The target was an Arm DNA-binding domain-containing protein from Flavobacteriaceae.

Target sequence: MKNSISLLFYIKKTKIDRNNQTNIYLRITVNSKRAEFSIQRKISLDKWNQDANRVLGFSKEAQEINQYIDLISNKINKIHQKFIENDKRFTSLDIRDTYLGKNENHKMLLAIFQNHNNQIERLIGKDYAAGIALRYRTAKAM

Starting antibody Fv, numbered sequentially along each chain: VH: DVQLQESGPSLVKPSQTLSLTCSVTGDSIYGGFWSWIRKFPGNRLEYMGYVLHKEGTIYNPSLKSRISITRDTSKNQYYLDLNSVTTEDTATYYCANDIHEYWGQGTLVTVSA VL: DIVLTQSPATLSVTPGNSVSLSCRASQSVDKNLHWYQQKSHESPRLLIKYADELESGIPSRFRGRGRGTRFRLSINSVETEDFGMYFCQQSESDHPTFGGGTKLEIK

Predicted complex (target, then binder):
């Protein structure tokens, strides 16, 4: 189908941290062109099910990540629909860039989140801070 | 509201395969987690396994050699097959979603010669 | 497997009094522990999720507490409708397990 969209959530086995965790990524494909980004959530290798594009189990961590994956999917599909309705040429990169922020001068918003996350990282840990930063940014975009 | 209903035979002979169907209304089984749980005589509950979004399955390790959970999204149904049953598999079988907010009514399956 | 041990096995109480049910895990489940009620001839009913989150539609006399390996379900001013079986369940591992249950019965 011309201009149809495909979403794939996945992990990168080559980017495992010392806690055996890695970031979850989204790949957007339109007309065989790919765009990718991290959803800023980490998970251990043994808890990710690639066939399901989801975290295994019913822990709070798993449920929150899987709900976040659903939220992202819905937002990406809405952006795709808007590009279709406007009848303009677009690529998966256009969709990714729109999702990541209309405000590509992200420094202002990112600086606020990074300041907050740096404080959290000093008190709690890096993996926690990465997850909070992505959720906070996504909630603000709503 | 989401509703789940189990169906299948109430009596199965030893060594045969127990096959049950869960019919779901009010939500699509394509997303989310869809489980089979059983309750033995004596009020012991055992989590058997689940299907998850798209094509994933997870099984209780004690059942892994003889359990299969599958689904048919066009019928919005998912299935339990338990092979080589014995009288110890006599139980009430439930289907349930996610963090088990919704359960079927349960179906008693007796395994006897 | 993570083993959940519920105690007591049976708890007798006069309606109007308060009770507390215990669930211990063989290893930490953090807050990934849930409580269910099951009455005779009914399906289990979710009461508390993630140790202390009251499920929608469940009376506020039910309260969950705990983290790690020790959890409690409290019922303030037990009503006649509360008698039945109570089960805890962990979801920390990708293979959930249940406790053996506590029977709450009228004294």
């Amino acid at each position: 189908m011309k201009n149809s969209i495909s979403l794939l959530f996945y992990i990168k086995k080559t980017k495992i941290d010392r806690n055996n965790q890695t970031n979850i990524y989204l790949r957007i494909t339109v007309n065989s062109k790919r765009a990718e980004f991290s959803i800023q959530r980490k998970i251990s290798l043994d808890k990710w099910n690639q066939d399901a594009n989801r975290v295994l189990g019913f822990s709070k961590e798993a449920q929150e990540i899987n709900q976040y994956i659903d939220l992202i999917s819905n937002k990406i599909n809405k952006i795709h629909q808007k590009f279709i309705e406007n009848d303009k040429r677009f690529t998966s990169l256009d969709i990714r860039d729109t999702y990541l922020g209309k405000n590509e001068n992200h420094k202002m918003l990112l600086a606020i989140f990074q300041n907050h996350n740096n404080q959290i990282e000093r008190l709690i840990g890096k993996d926690y801070a990465a997850g909070i930063a992505l959720r906070y940014r996504t909630a603000k975009a709503m | 509201d989401v509703q789940l209903q189990e169906s299948g035979p109430s009596l199965v002979k030893p060594s045969q395969t127990l096959s049950l169907t869960c019919s779901v209304t009010g939500d699509s089984i394509y997303g989310g987690f869809w489980s089979w749980i059983r309750k033995f005589p004596g009020n012991r509950l055992e989590y058997m396994g689940y299907v998850l979004h798209k094509e994933g399955t997870i099984y209780n390790p004690s059942l892994k050699s003889r359990i299969s959970i599958t689904r048919d999204t066009s019928k919005n149904q998912y299935y339990l097959d338990l092979n080589s049953v014995t009288t110890e598999d006599t139980a009430t079988y439930y289907c349930a979603n996610d963090i088990h907010e919704y359960w079927g009514q349960g179906t008693l399956v007796t395994v006897s010669a | 497997d993570i083993v959940l041990t519920q105690s007591p096995a049976t708890l007798s109480v006069t309606p109007g009094n308060s009770v507390s049910l215990s669930c211990r895990a063989s290893q930490s489940v953090d807050k990934n522990l849930h409580w269910y009620q099951q009455k005779s001839h009914e399906s289990p009913r979710l009461l508390i999720k993630y140790a202390d989150e009251l499920e929608s539609g469940i009376p506020s006399r039910f309260r969950g507490r705990g983290r790690g390996t020790r959890f409690r379900l409290s019922i303030n001013s037990v009503e006649t409708e509360d008698f039945g079986m109570y089960f805890c369940q962990q979801s920390e591992s990708d293979h959930p397990t249940f406790g053996g249950g506590t029977k709450l019965e009228i004294k």

All structures were computed, and every statement about binding rests on an assessment of the modelled interface rather than on measurement.

## Design 1

Heavy-chain S35N with light-chain E92D left predicted affinity about the same. Heavy-chain position 35, in CDR-H1, only grazed target F58 before and after. In CDR-L3, the shorter aspartate kept a marginal contact with target K47 and lost one with S59. Both positions appeared peripheral, and the starting design remained the incumbent.

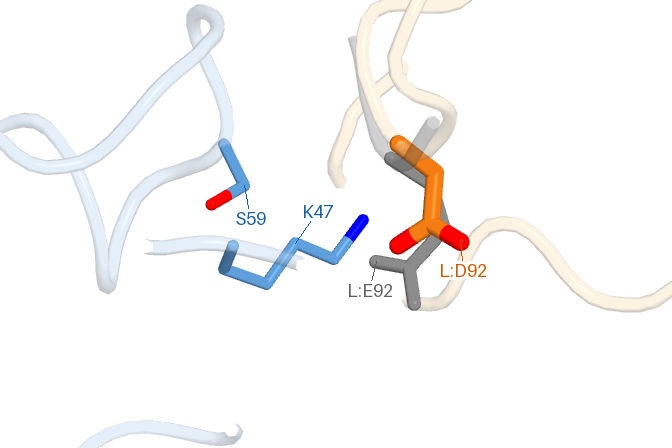
Light-chain E92D with target K47 and S59; in close-ups, the old side chain is gray, the new one orange and target residues blue. Only one of the repeated predictions is pictured each time, with dashes for its possible hydrogen bonds; a bond that most other predictions lack is treated as absent in the text.

## Design 2

Heavy-chain L52Y underperformed in silico and was discarded. The CDR-H2 leucine had rested against A52 in a target helix, whereas the tyrosine variant gave no reliable pose. The larger, rigid ring may have fitted this small nonpolar contact poorly.

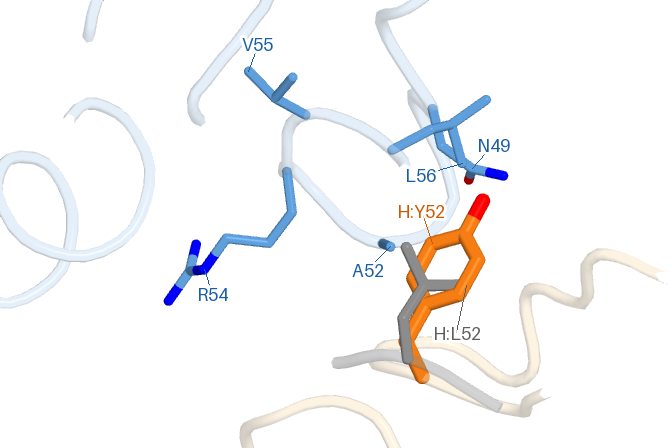
Heavy-chain L52Y, laid onto the earlier design's pose, with target N49, A52, R54, V55 and L56.

## Design 3

Heavy-chain I99L made little difference in silico. The CDR-H3 isoleucine had packed against target F58, while leucine only brushed F58 and Q63. The two are equally large and similarly hydrophobic, which may explain why the exchange was tolerated. The incumbent was retained.

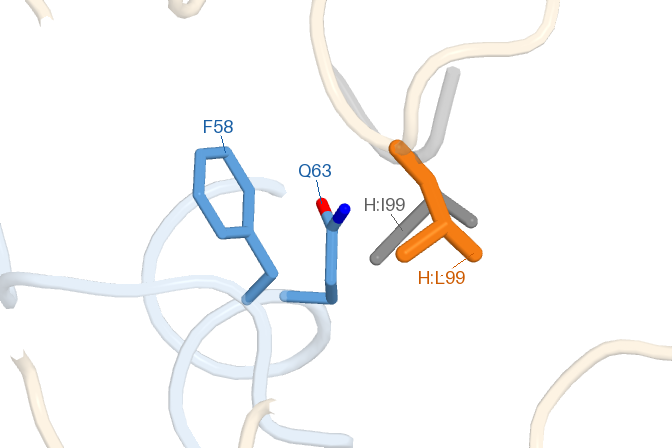
Heavy-chain I99L with target F58 and Q63.

## Design 4

Light-chain Y50G was predicted to diminish binding sharply and was rejected. This CDR-L2 tyrosine had hydrogen-bonded to target Q63 and the F58 backbone while lying against S59, K60 and Q63. Glycine offers neither a ring nor a hydroxyl, and the variant could not be placed with confidence, suggesting that the tyrosine was an anchor.

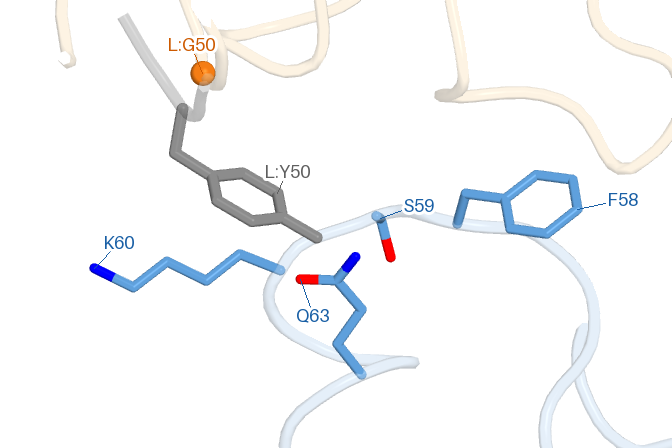
Light-chain Y50G with target F58, S59, K60 and Q63.

## Design 5

With heavy-chain L52S, predicted affinity was lower, so leucine stayed. No dependable pose emerged. Small, polar serine would supply little of leucine's nonpolar surface against target A52. Since larger tyrosine had also underperformed, the site seemed to favor an aliphatic side chain of intermediate size.

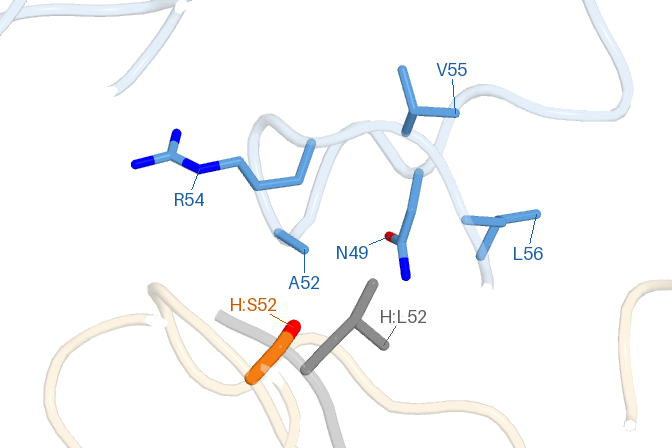
Heavy-chain L52S with target N49, A52, R54, V55 and L56.

## Design 6

Heavy-chain F33I was expected to bind about as well as the incumbent and was not adopted. Like phenylalanine, isoleucine at this CDR-H1 position lay against G57 and F58 in a target loop, so an aromatic ring appeared dispensable. Heavy-chain H53 gained a hydrogen bond to target R54, while heavy-chain Y50 lost its packing against F58.

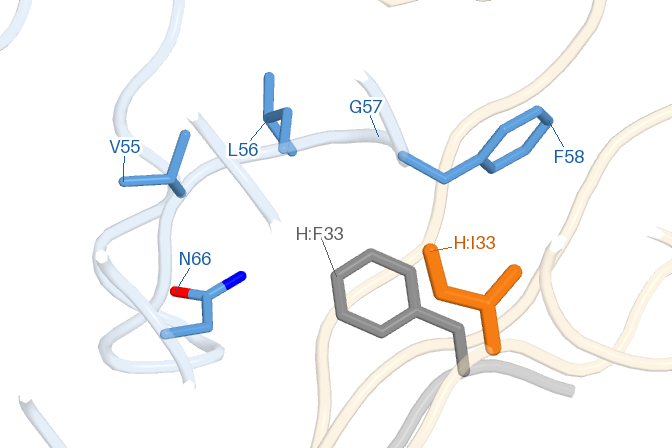
Heavy-chain F33I with target V55, L56, G57, F58 and N66.

## Design 7

Combining heavy-chain L52M and D98Y gave a design expected to be a weaker binder, and neither mutation was kept. L52 had contacted target A52, and D98 in CDR-H3 had only skimmed F58; the variant's pose was uncertain. Flexible methionine may have lacked leucine's branched shape, or tyrosine may have crowded F58, but the effects could not be separated.

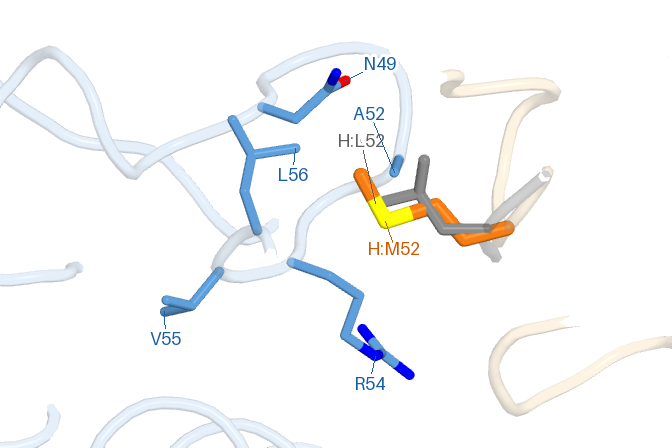
Heavy-chain L52M, laid onto the earlier design's pose, with target N49, A52, R54, V55 and L56.

## Design 8

Predicted affinity was essentially unchanged by heavy-chain F33S with light-chain E92S. Heavy-chain S33 still packed against target F58, though no longer G57. Light-chain S92 kept a faint contact with S59 and lost that with K47. Neither the bulk at the first position nor the charge at the second seemed essential, and the incumbent stood.

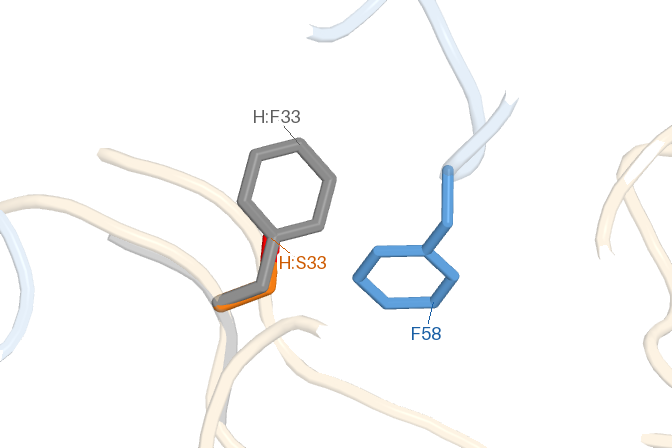
Heavy-chain F33S with target F58, the old binder laid onto the new pose.

## Design 9

Heavy-chain F33I with E55D performed on a par with the incumbent in silico and was set aside. Isoleucine again covered target G57 and F58, while shortening the CDR-H2 acid removed a glancing contact with target D51. Heavy-chain Y50 shifted its packing from F58 to G57, and heavy-chain L52 and H100 gained contacts with target R54 and F58, respectively, without net predicted benefit.

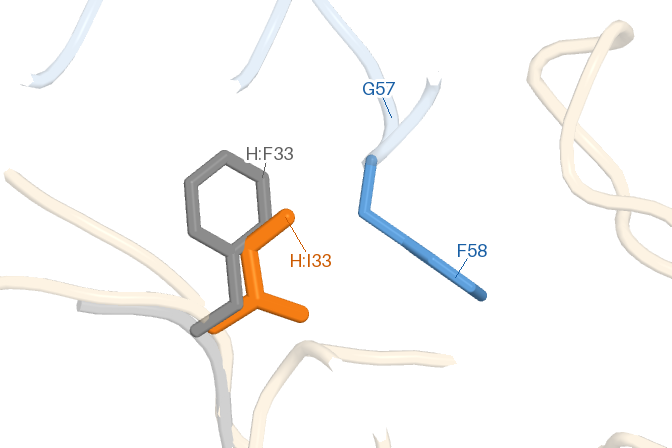
Heavy-chain F33I with target G57 and F58, the old binder laid onto the new pose.

## Design 10

Heavy-chain G31Y with light-chain D94E was predicted to boost binding, and this design became the incumbent. The CDR-H1 glycine had made no consistent contact, whereas tyrosine reached D70 and S73 on a target helix, a polar surface suited to a hydroxyl-bearing ring. Light-chain position 94, in CDR-L3, packed against target L56 with either acid.

Heavy-chain F33 also traded target G57 for L56, and heavy-chain L52 and K54 gained contacts with target R54 and N53, respectively. The added helix contact was a plausible source of the gain, although neither mutation was tested alone.

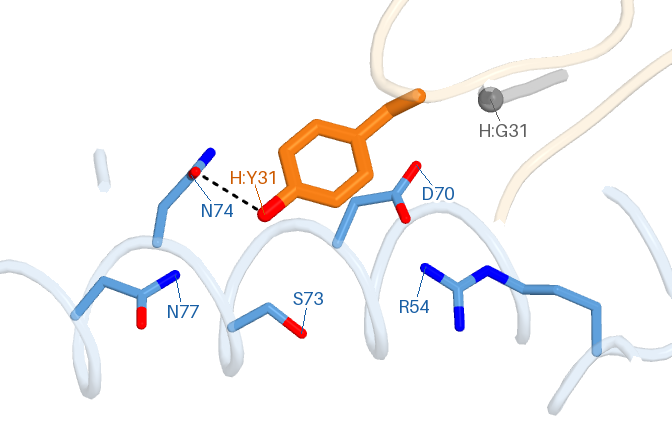
Heavy-chain G31Y with target R54, D70, S73, N74 and N77.

## Design 11

Predicted affinity was far lower with heavy-chain S35N and light-chain S91D, and both were dropped. Light-chain S91, in CDR-L3, had packed against target F58, hydrogen-bonded to its backbone and formed a backbone-to-backbone hydrogen bond with S59. The variant yielded no credible pose. Because the peripheral S35N had been tolerated in design 1, the likelier cause was aspartate, whose charge would be costly to bury beside F58.

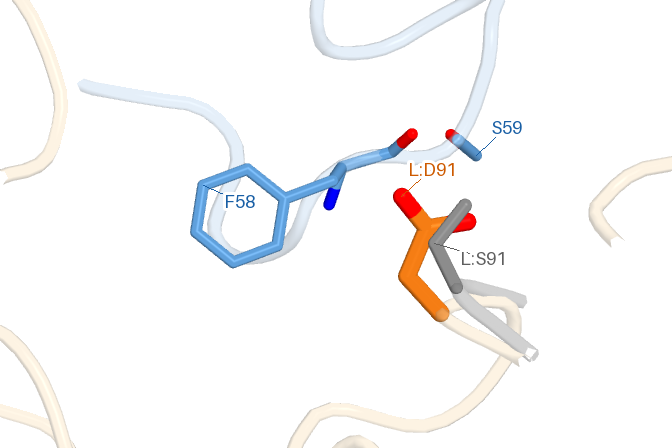
Light-chain S91D, laid onto the earlier design's pose, with target F58 and S59.

## Design 12

Heavy-chain Y31S with F33K underperformed badly in silico, leaving the incumbent in place. Y31 had contacted target D70 and S73, and F33 had covered L56 and F58; the new complex could not be modelled confidently. Serine probably forfeited the helix contact, while lysine would bring charge to a hydrophobic patch that had accepted only uncharged residues so far. Either or both could have contributed.

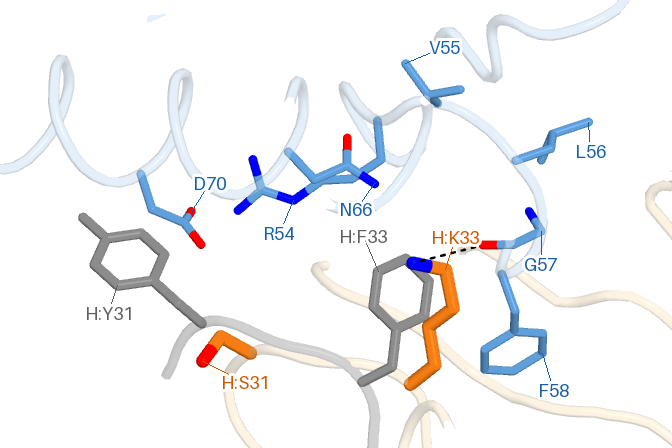
Heavy-chain F33K and Y31S with target R54, V55, L56, G57, F58, N66 and D70.

## Design 13

Heavy-chain G56T outperformed the incumbent in silico and replaced it. The CDR-H2 glycine had lacked any stable target contact, but threonine packed against target A52, while heavy-chain K54 lost its contact with N53. As the only mutation, G56T accounted for the gain, probably because its short, branched side chain added surface against the alanine's methyl group.

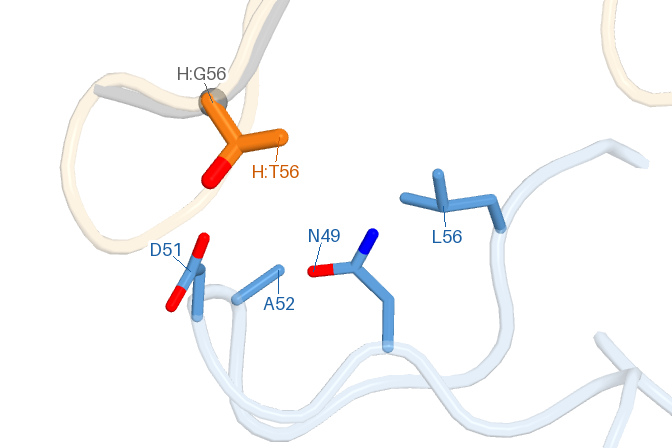
Heavy-chain G56T with target N49, D51, A52 and L56, the old binder laid onto the new pose.

## Design 14

The design carrying heavy-chain G26D and light-chain Y50K was expected to be a much weaker binder and was abandoned. Its pose was unresolved. G26, in CDR-H1, had made no steady contact, whereas light-chain Y50 had engaged target F58, S59, K60 and Q63. Lysine would remove the ring and place positive charge near K60. Together with design 4, this implicated loss of the tyrosine, though G26D may have contributed.

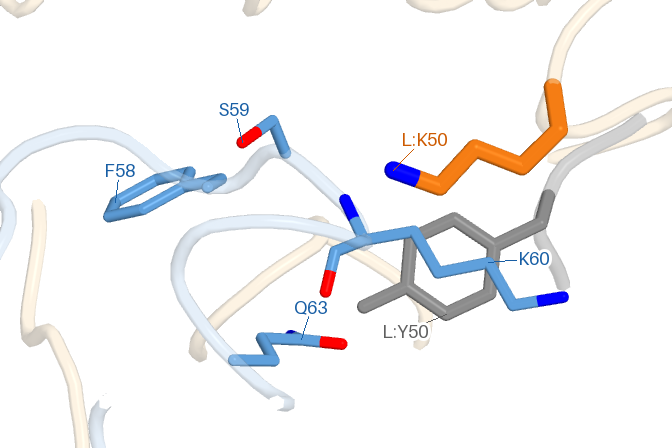
Light-chain Y50K with target F58, S59, K60 and Q63.

## Design 15

Heavy-chain F33H with I99L gave higher predicted affinity, and both were carried forward. Phenylalanine had packed against target L56 and F58; histidine lay against G57 and F58 and hydrogen-bonded to the G57 backbone. At position 99, light contacts with F58 and Q63 gave way to firmer packing against Q63, and heavy-chain H100 gained contact with F58.

Histidine combines a flat ring with hydrogen-bonding nitrogens, which suits an exposed backbone beside an aromatic residue. I99L alone had been neutral on the starting design, hinting at a role for histidine, but neither mutation was isolated on this incumbent.

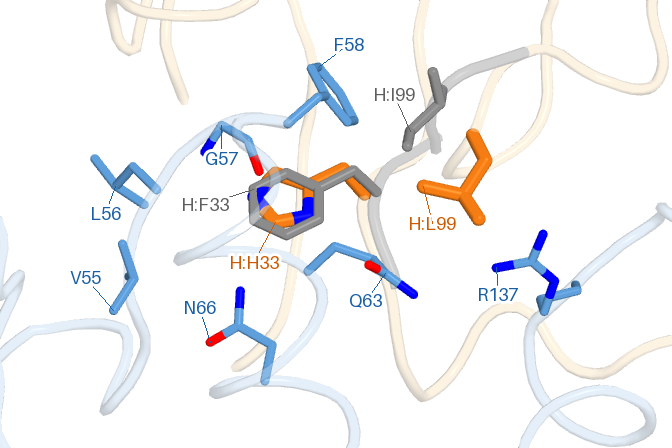
Heavy-chain F33H and I99L with target V55, L56, G57, F58, Q63, N66 and R137.

## The best design and the target's preferences

Design 15 was best overall, carrying heavy-chain G31Y, F33H, G56T and I99L and light-chain D94E. It was expected to be a far stronger binder than the starting design, although its interface was modelled with only moderate confidence.

Final sequence: VH: DVQLQESGPSLVKPSQTLSLTCSVTGDSIYYGHWSWIRKFPGNRLEYMGYVLHKETTIYNPSLKSRISITRDTSKNQYYLDLNSVTTEDTATYYCANDLHEYWGQGTLVTVSA VL: DIVLTQSPATLSVTPGNSVSLSCRASQSVDKNLHWYQQKSHESPRLLIKYADELESGIPSRFRGRGRGTRFRLSINSVETEDFGMYFCQQSESEHPTFGGGTKLEIK

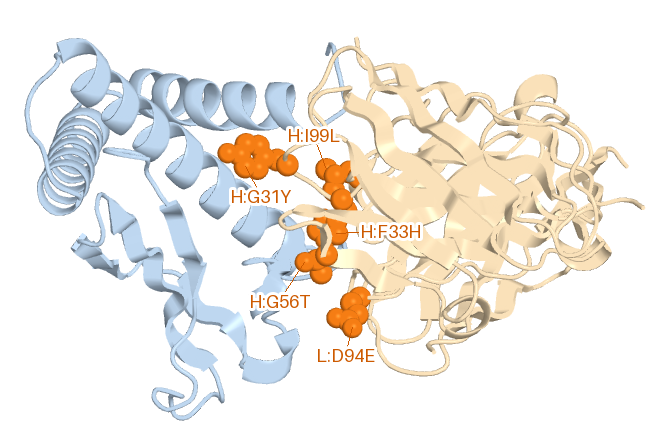
The whole final complex, with the target pale blue, the binder pale orange and side chains that differ from the start as orange spheres.

The predictions favored enclosing target F58 and hydrogen-bonding to the surrounding backbone. Heavy-chain H33, Y47, Y50 and H100 and light-chain S91 and P96 surrounded F58. Heavy-chain H33 and Y50 bonded to the G57 backbone, and light-chain Y50 and S91 to that of F58. Target K60 paired with an acid, light-chain E53, and bonded through its backbone to light-chain N32.

Around this core, the models preferred leucine at heavy-chain 52 and threonine at heavy-chain 56 against target A52. Heavy-chain 99 accepted a branched aliphatic residue near Q63, and tyrosine at heavy-chain 31 extended the interface to D70 and N74, hydrogen-bonding to the latter.

The predictions argued against replacing light-chain Y50 or heavy-chain L52. Less certainly, since the evidence came from paired mutations, they also disfavored charge beside target F58 at light-chain 91 or heavy-chain 33.